The target is a DinB-like domain-containing protein from Sphingobacteriaceae.

Target sequence: MKLSEAFQQATDEFITLIETLDEDELNMKPEYGRWSPGQISDHIHKSYASAETMIGHTESTNRAPEEKVSSIRNVFTDFTIQMQSPKAILPSEQHLDKSRLLMNLQNRVAQIMEIINTRDLSETCLDFVIPEYGAFTRLEWAWFNTYHTQRHLHQLKDVIHDITKKR

Starting minibinder sequence: MSLKEQLQEKLSRLKELLKENHGVEDFHGSEAAQRFGFFFIVAYYEKKGELTEEEKKLIEEIYELYKKLEQ

Folding the sequences together gives this model.
């Protein structure tokens, strides 16, 4: 599947699921220690700040631009196990406003889609480098955002299922 | 000192420790991009079990400041 299609499909499905929830459901935790749908959405929105790295300082790339994509996928497998910790990447603990959350998500999704469609994806991004993995190209950051969204889409579906059963 | 000034001071100190202890290069950009970098780096080293006690304490302080700023 092409990158642009994968990102669009994941984000469209994510946003559609959030749109189907009322504000009480959006803020409902399925149980103590698990995130609400709103918290999952807030976490994803915060992670899309990586778009600023994608449009930041770059240099030419001396390797295949997609070289680290498989490692990025594997990072999300490992990261998901550890990110169930409350300290890992923290969403807001406040009541989340549905309209604002959707607007913020849609703005970041549009920003990342514009980068995918208009920028040289082969360039190496310099403003944030993950230790031991090295700097990512714009292409690799775009796949990072895609795989991260897909993983949390799976989590969102599980949470919606659980809160719907509780009513 | 404002909450934002306290946050920036503590973020600067944490970046120094991460560079000294782990060779982590700085992370740049807007407040949102630095927040993303902070959370990612913390998750990465927490998973590895490589955070020092000084780093852990400072990370908790930064976390509390982010929470207060969202209120």

All structures and changes in binding here come from prediction, not measurement.

## Positions 32 and 60

Does A32->Q/E60->M push the binder's predicted affinity up or down? Down, against the starting design, which remains our reference. In the binder's second helix, A32 grazes target A49, E52 and R108, while E60 in the third forms a salt bridge with target K87. Glutamine needs more room and methionine cannot pair charges. Either could matter, but the variant cannot be placed reliably.

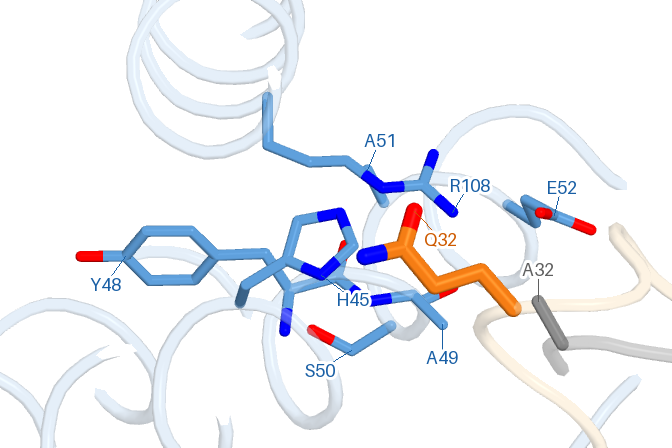
A32->Q overlaid on the earlier pose near target A49, E52 and R108, with the old side chain gray, the new one orange and target residues blue. Here and below, any dashes link polar atoms that lie close in one sampled model; the text goes by what most predictions agree on, which may be fewer bonds.

## Positions 36 and 63

Should F36->I/Y63->F bind worse than the reference? Yes, far worse in the prediction. Binder F36, in the second helix, nestles against target S47, S50, F128, W141 and F144, while Y63 in the third rests on target L90. No dependable pose emerges. Losing a ring among aromatic neighbors is a plausible cause, though the missing tyrosine hydroxyl may contribute.

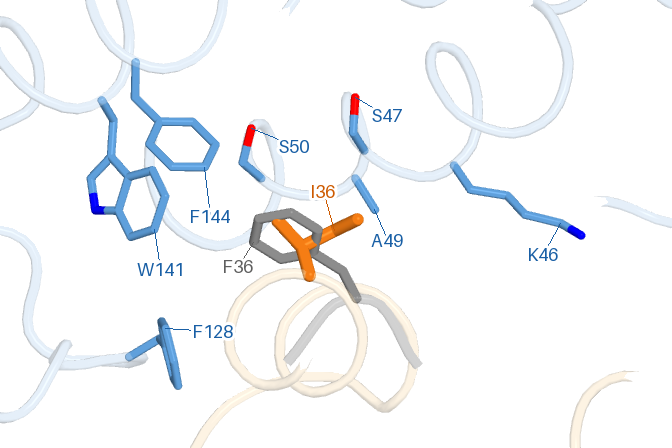
F36->I among target S47, S50, F128, W141 and F144.

## Position 35

Consider R35->E. Does it raise, lower or preserve predicted binding? It lowers it. Binder R35, in the second helix, lies against target K46 despite their shared positive charge. Glutamate looks like a natural partner for lysine, yet the variant's placement is uncertain. Perhaps arginine's long side chain provides packing that outweighs the repulsion.

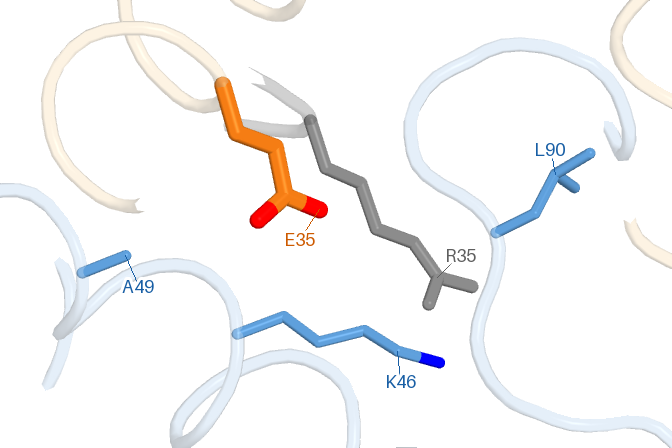
R35->E overlaid on the earlier pose beside target K46, A49 and L90.

## Position 40

What does F40->V do to modelled binding strength? It increases it, and this variant becomes the reference. Binder F40, in the second helix, touches target F128, I130 and F144. Valine keeps the loop residues F128 and I130 but no longer reaches F144. Lost contact cannot itself explain a gain, though a smaller side chain may let this helix settle more comfortably.

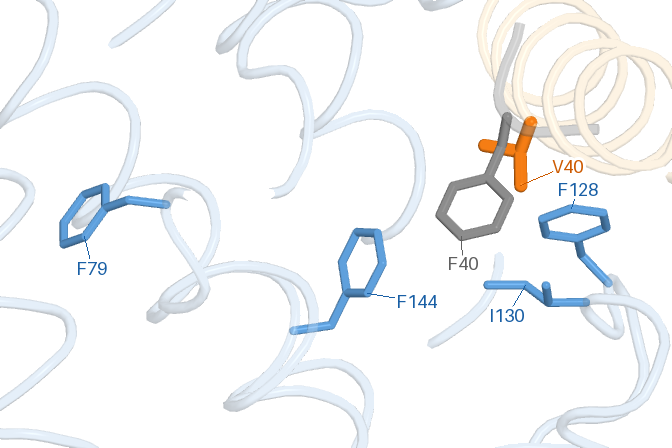
F40->V beside target F128, I130 and F144.

## Positions 32 and 70

Which way does A32->D/E70->K move the expected affinity? Sharply down. Aspartate puts a negative charge at a binder position bordering target E52. Near the end of the third helix, binder E70 contacts target S92 and bridges to K46, although it also sits near acidic D42. Lysine would repel K46. Both charges are suspects, with no reliable pose to separate them.

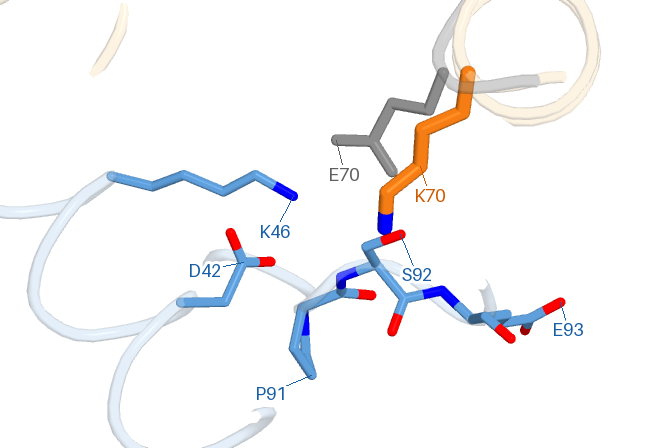
E70->K overlaid on the earlier pose near target D42, K46 and S92.

## Positions 37 and 42

Would we expect G37->N/V42->I to bind worse than the reference? Yes, much worse. Both sit in the binder's second helix, where G37 just reaches target F128 and V42 has no consistent partner. The variant finds no convincing pose. Polar asparagine may be unwelcome against an aromatic ring, but the larger isoleucine cannot be ruled out.

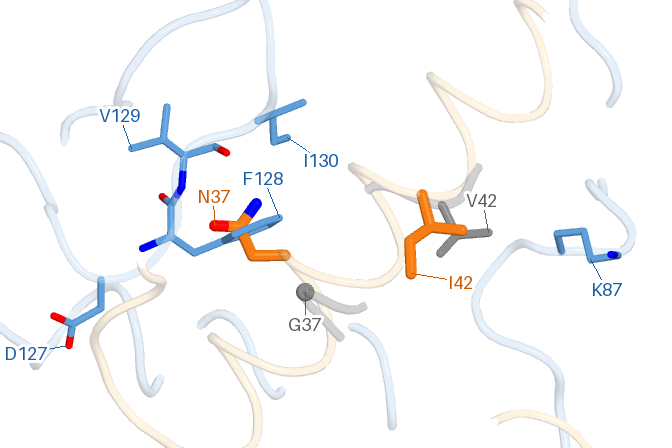
G37->N/V42->I overlaid on the earlier pose near target K87 and F128.

## Positions 32 and 35

Take A32->T/R35->A. Is predicted binding raised, lowered or preserved? It is greatly lowered. Threonine adds a branch where binder A32 skims target A49, E52 and R108, and alanine removes the side chain lying along target K46. The pose is unresolved, so blame is too. Still, neither neutralizing nor reversing the charge at binder position 35 has produced a gain.

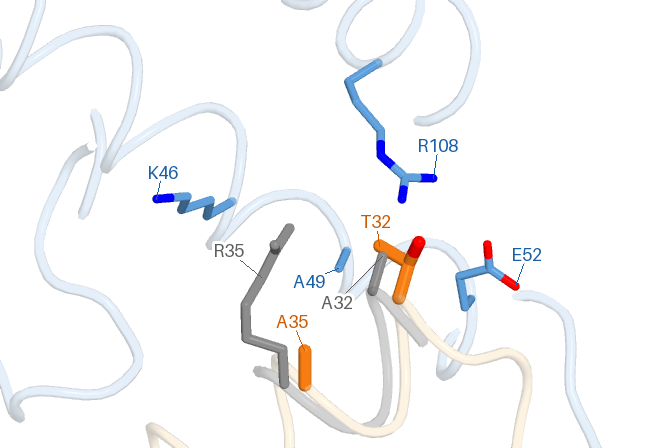
A32->T/R35->A near target K46, A49, E52 and R108.

## Positions 44 and 47

How does Y44->I/K47->R affect computed binding strength? It increases it, and both replacements, in the second helix, enter the reference. Binder Y44 lies against target P131, E132 and Y133, hydrogen bonding to E132; isoleucine only brushes I130, P131 and E132. Binder R47 grazes target M83, where lysine had no regular partner.

Elsewhere, binder V24 and K48 gain packing against target P131 and E132, respectively. The target loop may fit better this way, but neither replacement can take the credit alone.

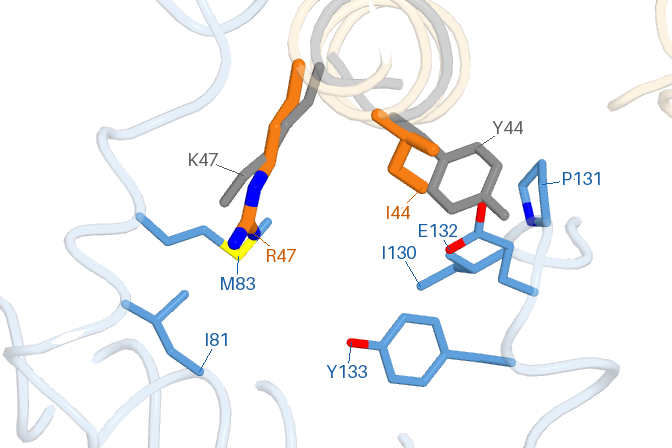
Y44->I/K47->R near target M83, P131, E132 and Y133.

## Position 40 again

Does V40->F send predicted affinity up or down? Down, by a large margin. The restored binder ring keeps target F128 and I130 and regains F144, and binder E70 is no longer near like-charged target D42. These contacts sound favorable and do not explain the loss. Still, both direct comparisons favor valine, so touching more of the target need not help.

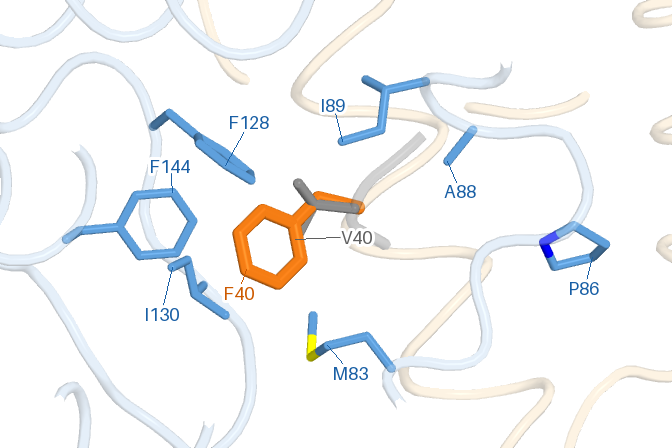
V40->F beside target F128, I130 and F144.

## Position 25

Should E25->R bind worse than the reference? No, it is predicted to bind about the same, so E25 stays. In the binder's loop, glutamate lightly touches target V129, and arginine lies against it more fully. Either charge seems acceptable, perhaps because the carbon portion of the side chain makes the contact.

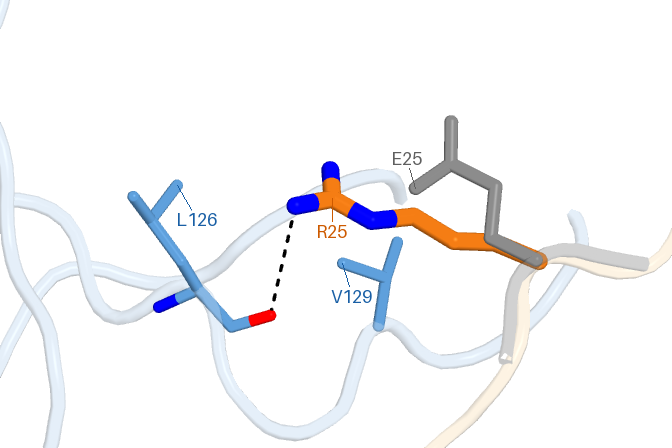
E25->R near target L126 and V129.

## Positions 37 and 63

Consider G37->A/Y63->E. Does modelled binding rise, fall or hold? It rises, making this variant the reference. Binder A37 presses a methyl group against target F128, which glycine scarcely reached, and alanine generally suits a helix better. Binder Y63 was resting on target K87, and glutamate now forms a salt bridge with it.

Binder E25 also settles against target V129, and binder K67 pairs with target E93. Both replacements make chemical sense, but their shares are unknown.

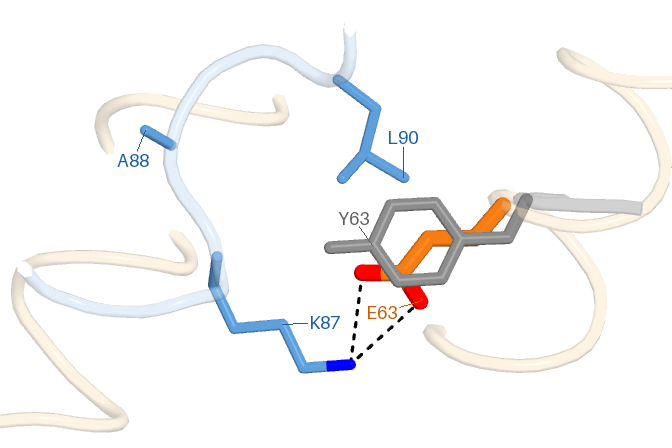
Y63->E near target K87, A88 and L90.

## Positions 37 and 46

What is the impact of A37->L/E46->L on predicted binding strength? A large decrease. Binder L37 still meets target F128, but neighboring binder F36 loses both F128 and I89, suggesting crowding. Farther along that helix, binder E46 gives up its salt bridge with target K87, and the leucine rests on P86 instead. New contacts from binder E63 to target A88 apparently do not compensate.

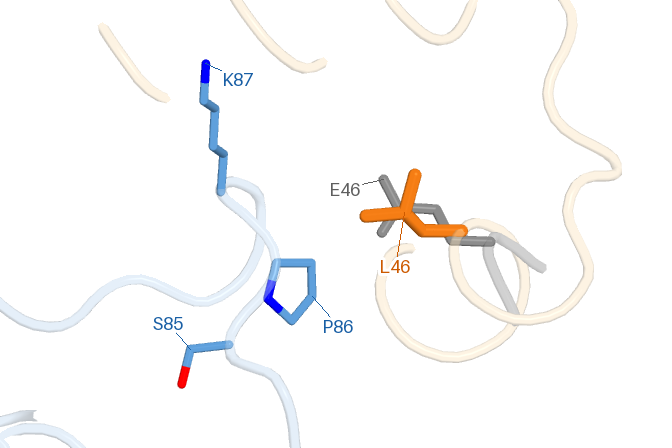
E46->L beside target S85, P86 and K87.

## Positions 46 and 47

Is expected affinity pushed up or down by E46->Q/R47->H? Neither, it seems, and the reference stands. Binder Q46 loses the bridge to target K87 and only skims P86, while binder H47 hydrogen bonds to target Q82, which arginine merely brushed. Gains may offset losses, or the bridge may be dispensable while binder E63 remains nearby.

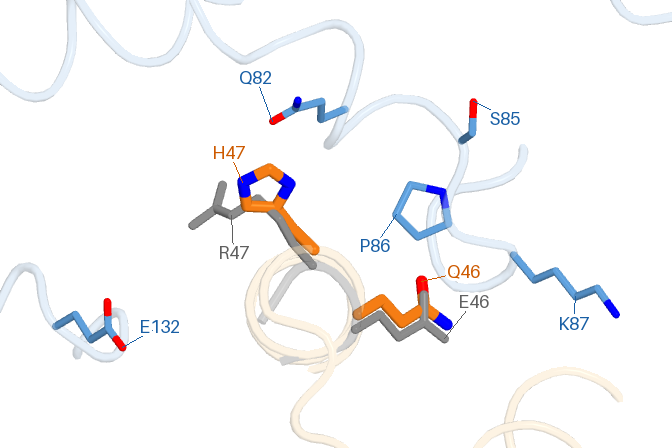
E46->Q/R47->H near target Q82, P86 and K87.

## Positions 39 and 40

Is F39->Y/V40->F predicted to bind worse than the reference? No, about the same, and neither replacement is kept. In the second helix, binder Y39 retains target A88 and I89 but loses L90. Binder F40 adds target W141 and F144 to valine's contacts. The cost of this ring therefore appears to depend on context: Y39, the inherited A37 and E63, or some combination may accommodate it.

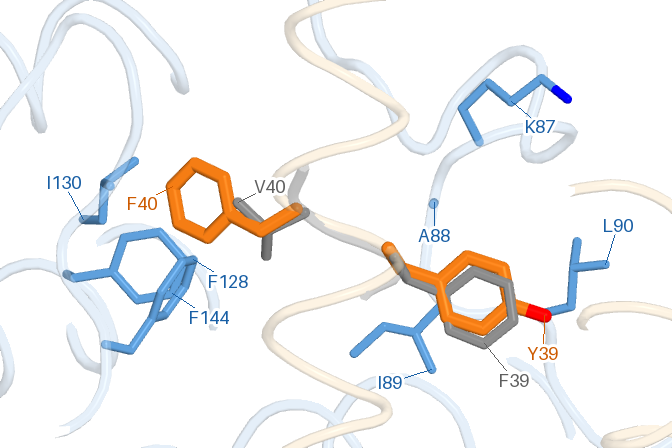
F39->Y/V40->F near target A88, I89, L90, F128 and F144.

## Positions 47 and 63

Now take R47->H/E63->D. Does it raise, lower or preserve computed binding? It roughly preserves it, leaving the reference unchanged. Binder H47 finds no lasting partner this time. The shorter binder D63 keeps its charge but only grazes target K87 and A88, without a salt bridge. Binder E46 is still available to K87, which may soften the loss.

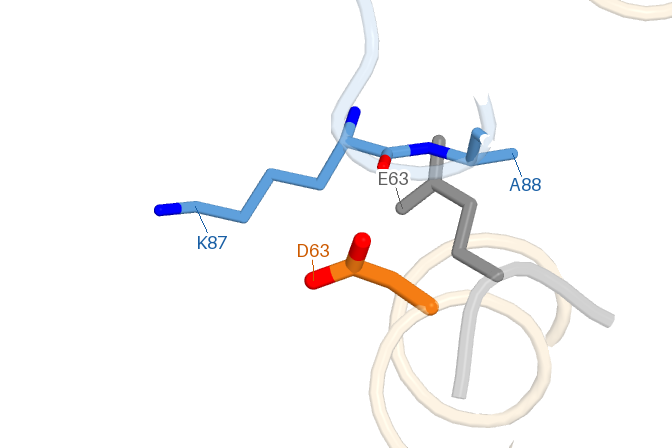
E63->D near target K87 and A88.

## Position 47

What happens to predicted binding strength with R47->G? It is essentially unaffected, and R47 stays. Binder R47 has only a glancing contact with target Q82, and glycine has no persistent one. This side chain seems to contribute little, which hints that Y44->I mattered more in their shared gain.

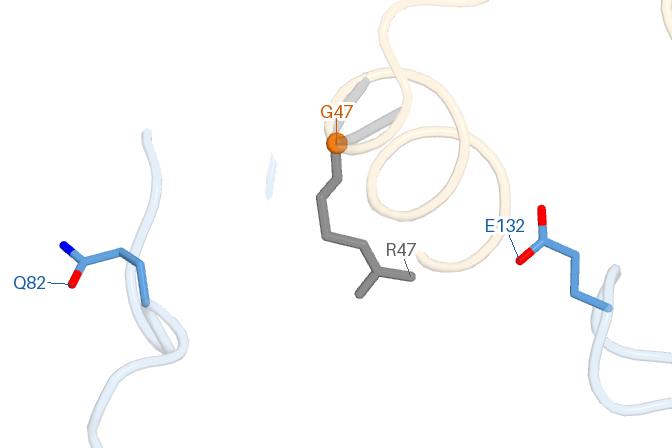
R47->G near target Q82 and E132.

## Positions 46 and 47 again

Does E46->W/R47->T shift modelled affinity up or down? Down. Binder W46 trades the bridge to target K87 for packing on P86, while binder T47 meets target M83 and hydrogen bonds to the Q84 backbone. Binder A33, F36 and F39 lose target E52, I89 and A88, respectively. Since position 47 has been tolerant, the bulky tryptophan is the likelier cause.

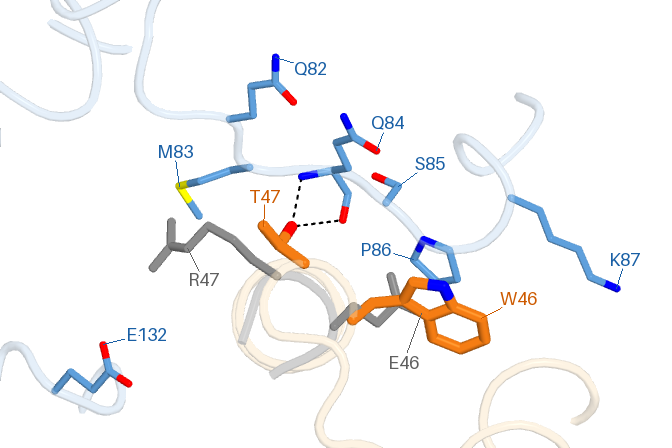
E46->W/R47->T near target M83, Q84, P86 and K87.

## Positions 27 and 67

Should F27->H/K67->Y bind worse than the reference? Yes, the prediction is worse. In the binder's loop, histidine still lies against target F128 but is more polar than phenylalanine. In the third helix, tyrosine hardly reaches target E93, losing the salt bridge of binder K67. Either replacement could account for the decline.

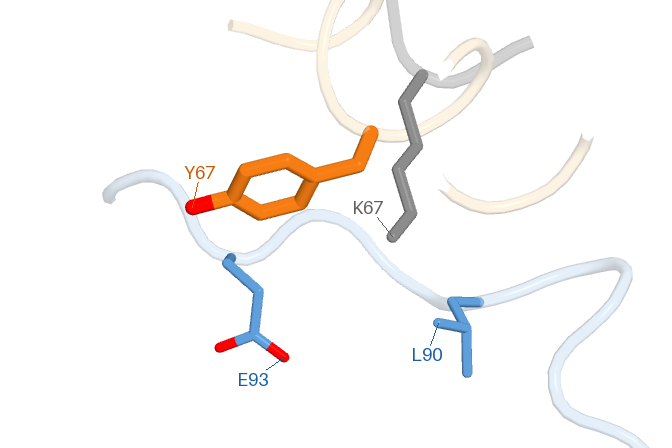
K67->Y near target L90 and E93.

## What the predictions favor

The best design carries G37->A/F40->V/Y44->I/K47->R/Y63->E. It is predicted to bind far better than the starting design, with a confidently modelled interface.

Final sequence: MSLKEQLQEKLSRLKELLKENHGVEDFHGSEAAQRFAFFVIVAIYERKGELTEEEKKLIEEIEELYKKLEQ

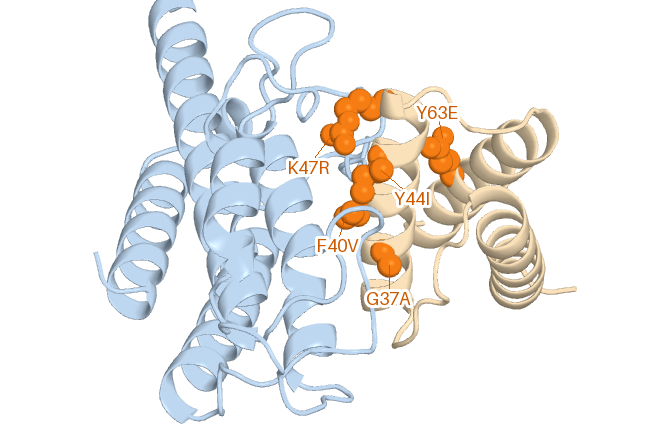
The final complex, with the target pale blue, the binder pale orange and side chains that differ from the start shown as orange spheres.

The predictions favor a hydrophobic center on the binder's second helix: aromatic F36 against target F128, W141 and F144, with compact A37 and V40 beside it. Binder F27 and I41 also cover target F128, while F39 rests on target A88, I89 and L90. Binder V24, I41 and Y45 meet target P131, and H28 makes a backbone hydrogen bond with target D127.

Around this center, the favored design pairs charges: binder E46 and E63 with target K87, K48 with target E132, K67 with target E93, and E70 with target K46. Not every bridge seems essential, and binder positions 25 and 47 are permissive.

On the binder, the predictions argue against reversing the charge of R35, despite its like-charged neighbor, and for caution with a ring at 40. Evidence from paired replacements also discourages enlarging A32, going beyond alanine at 37, removing the ring at 36, or placing large hydrophobic residues at 46.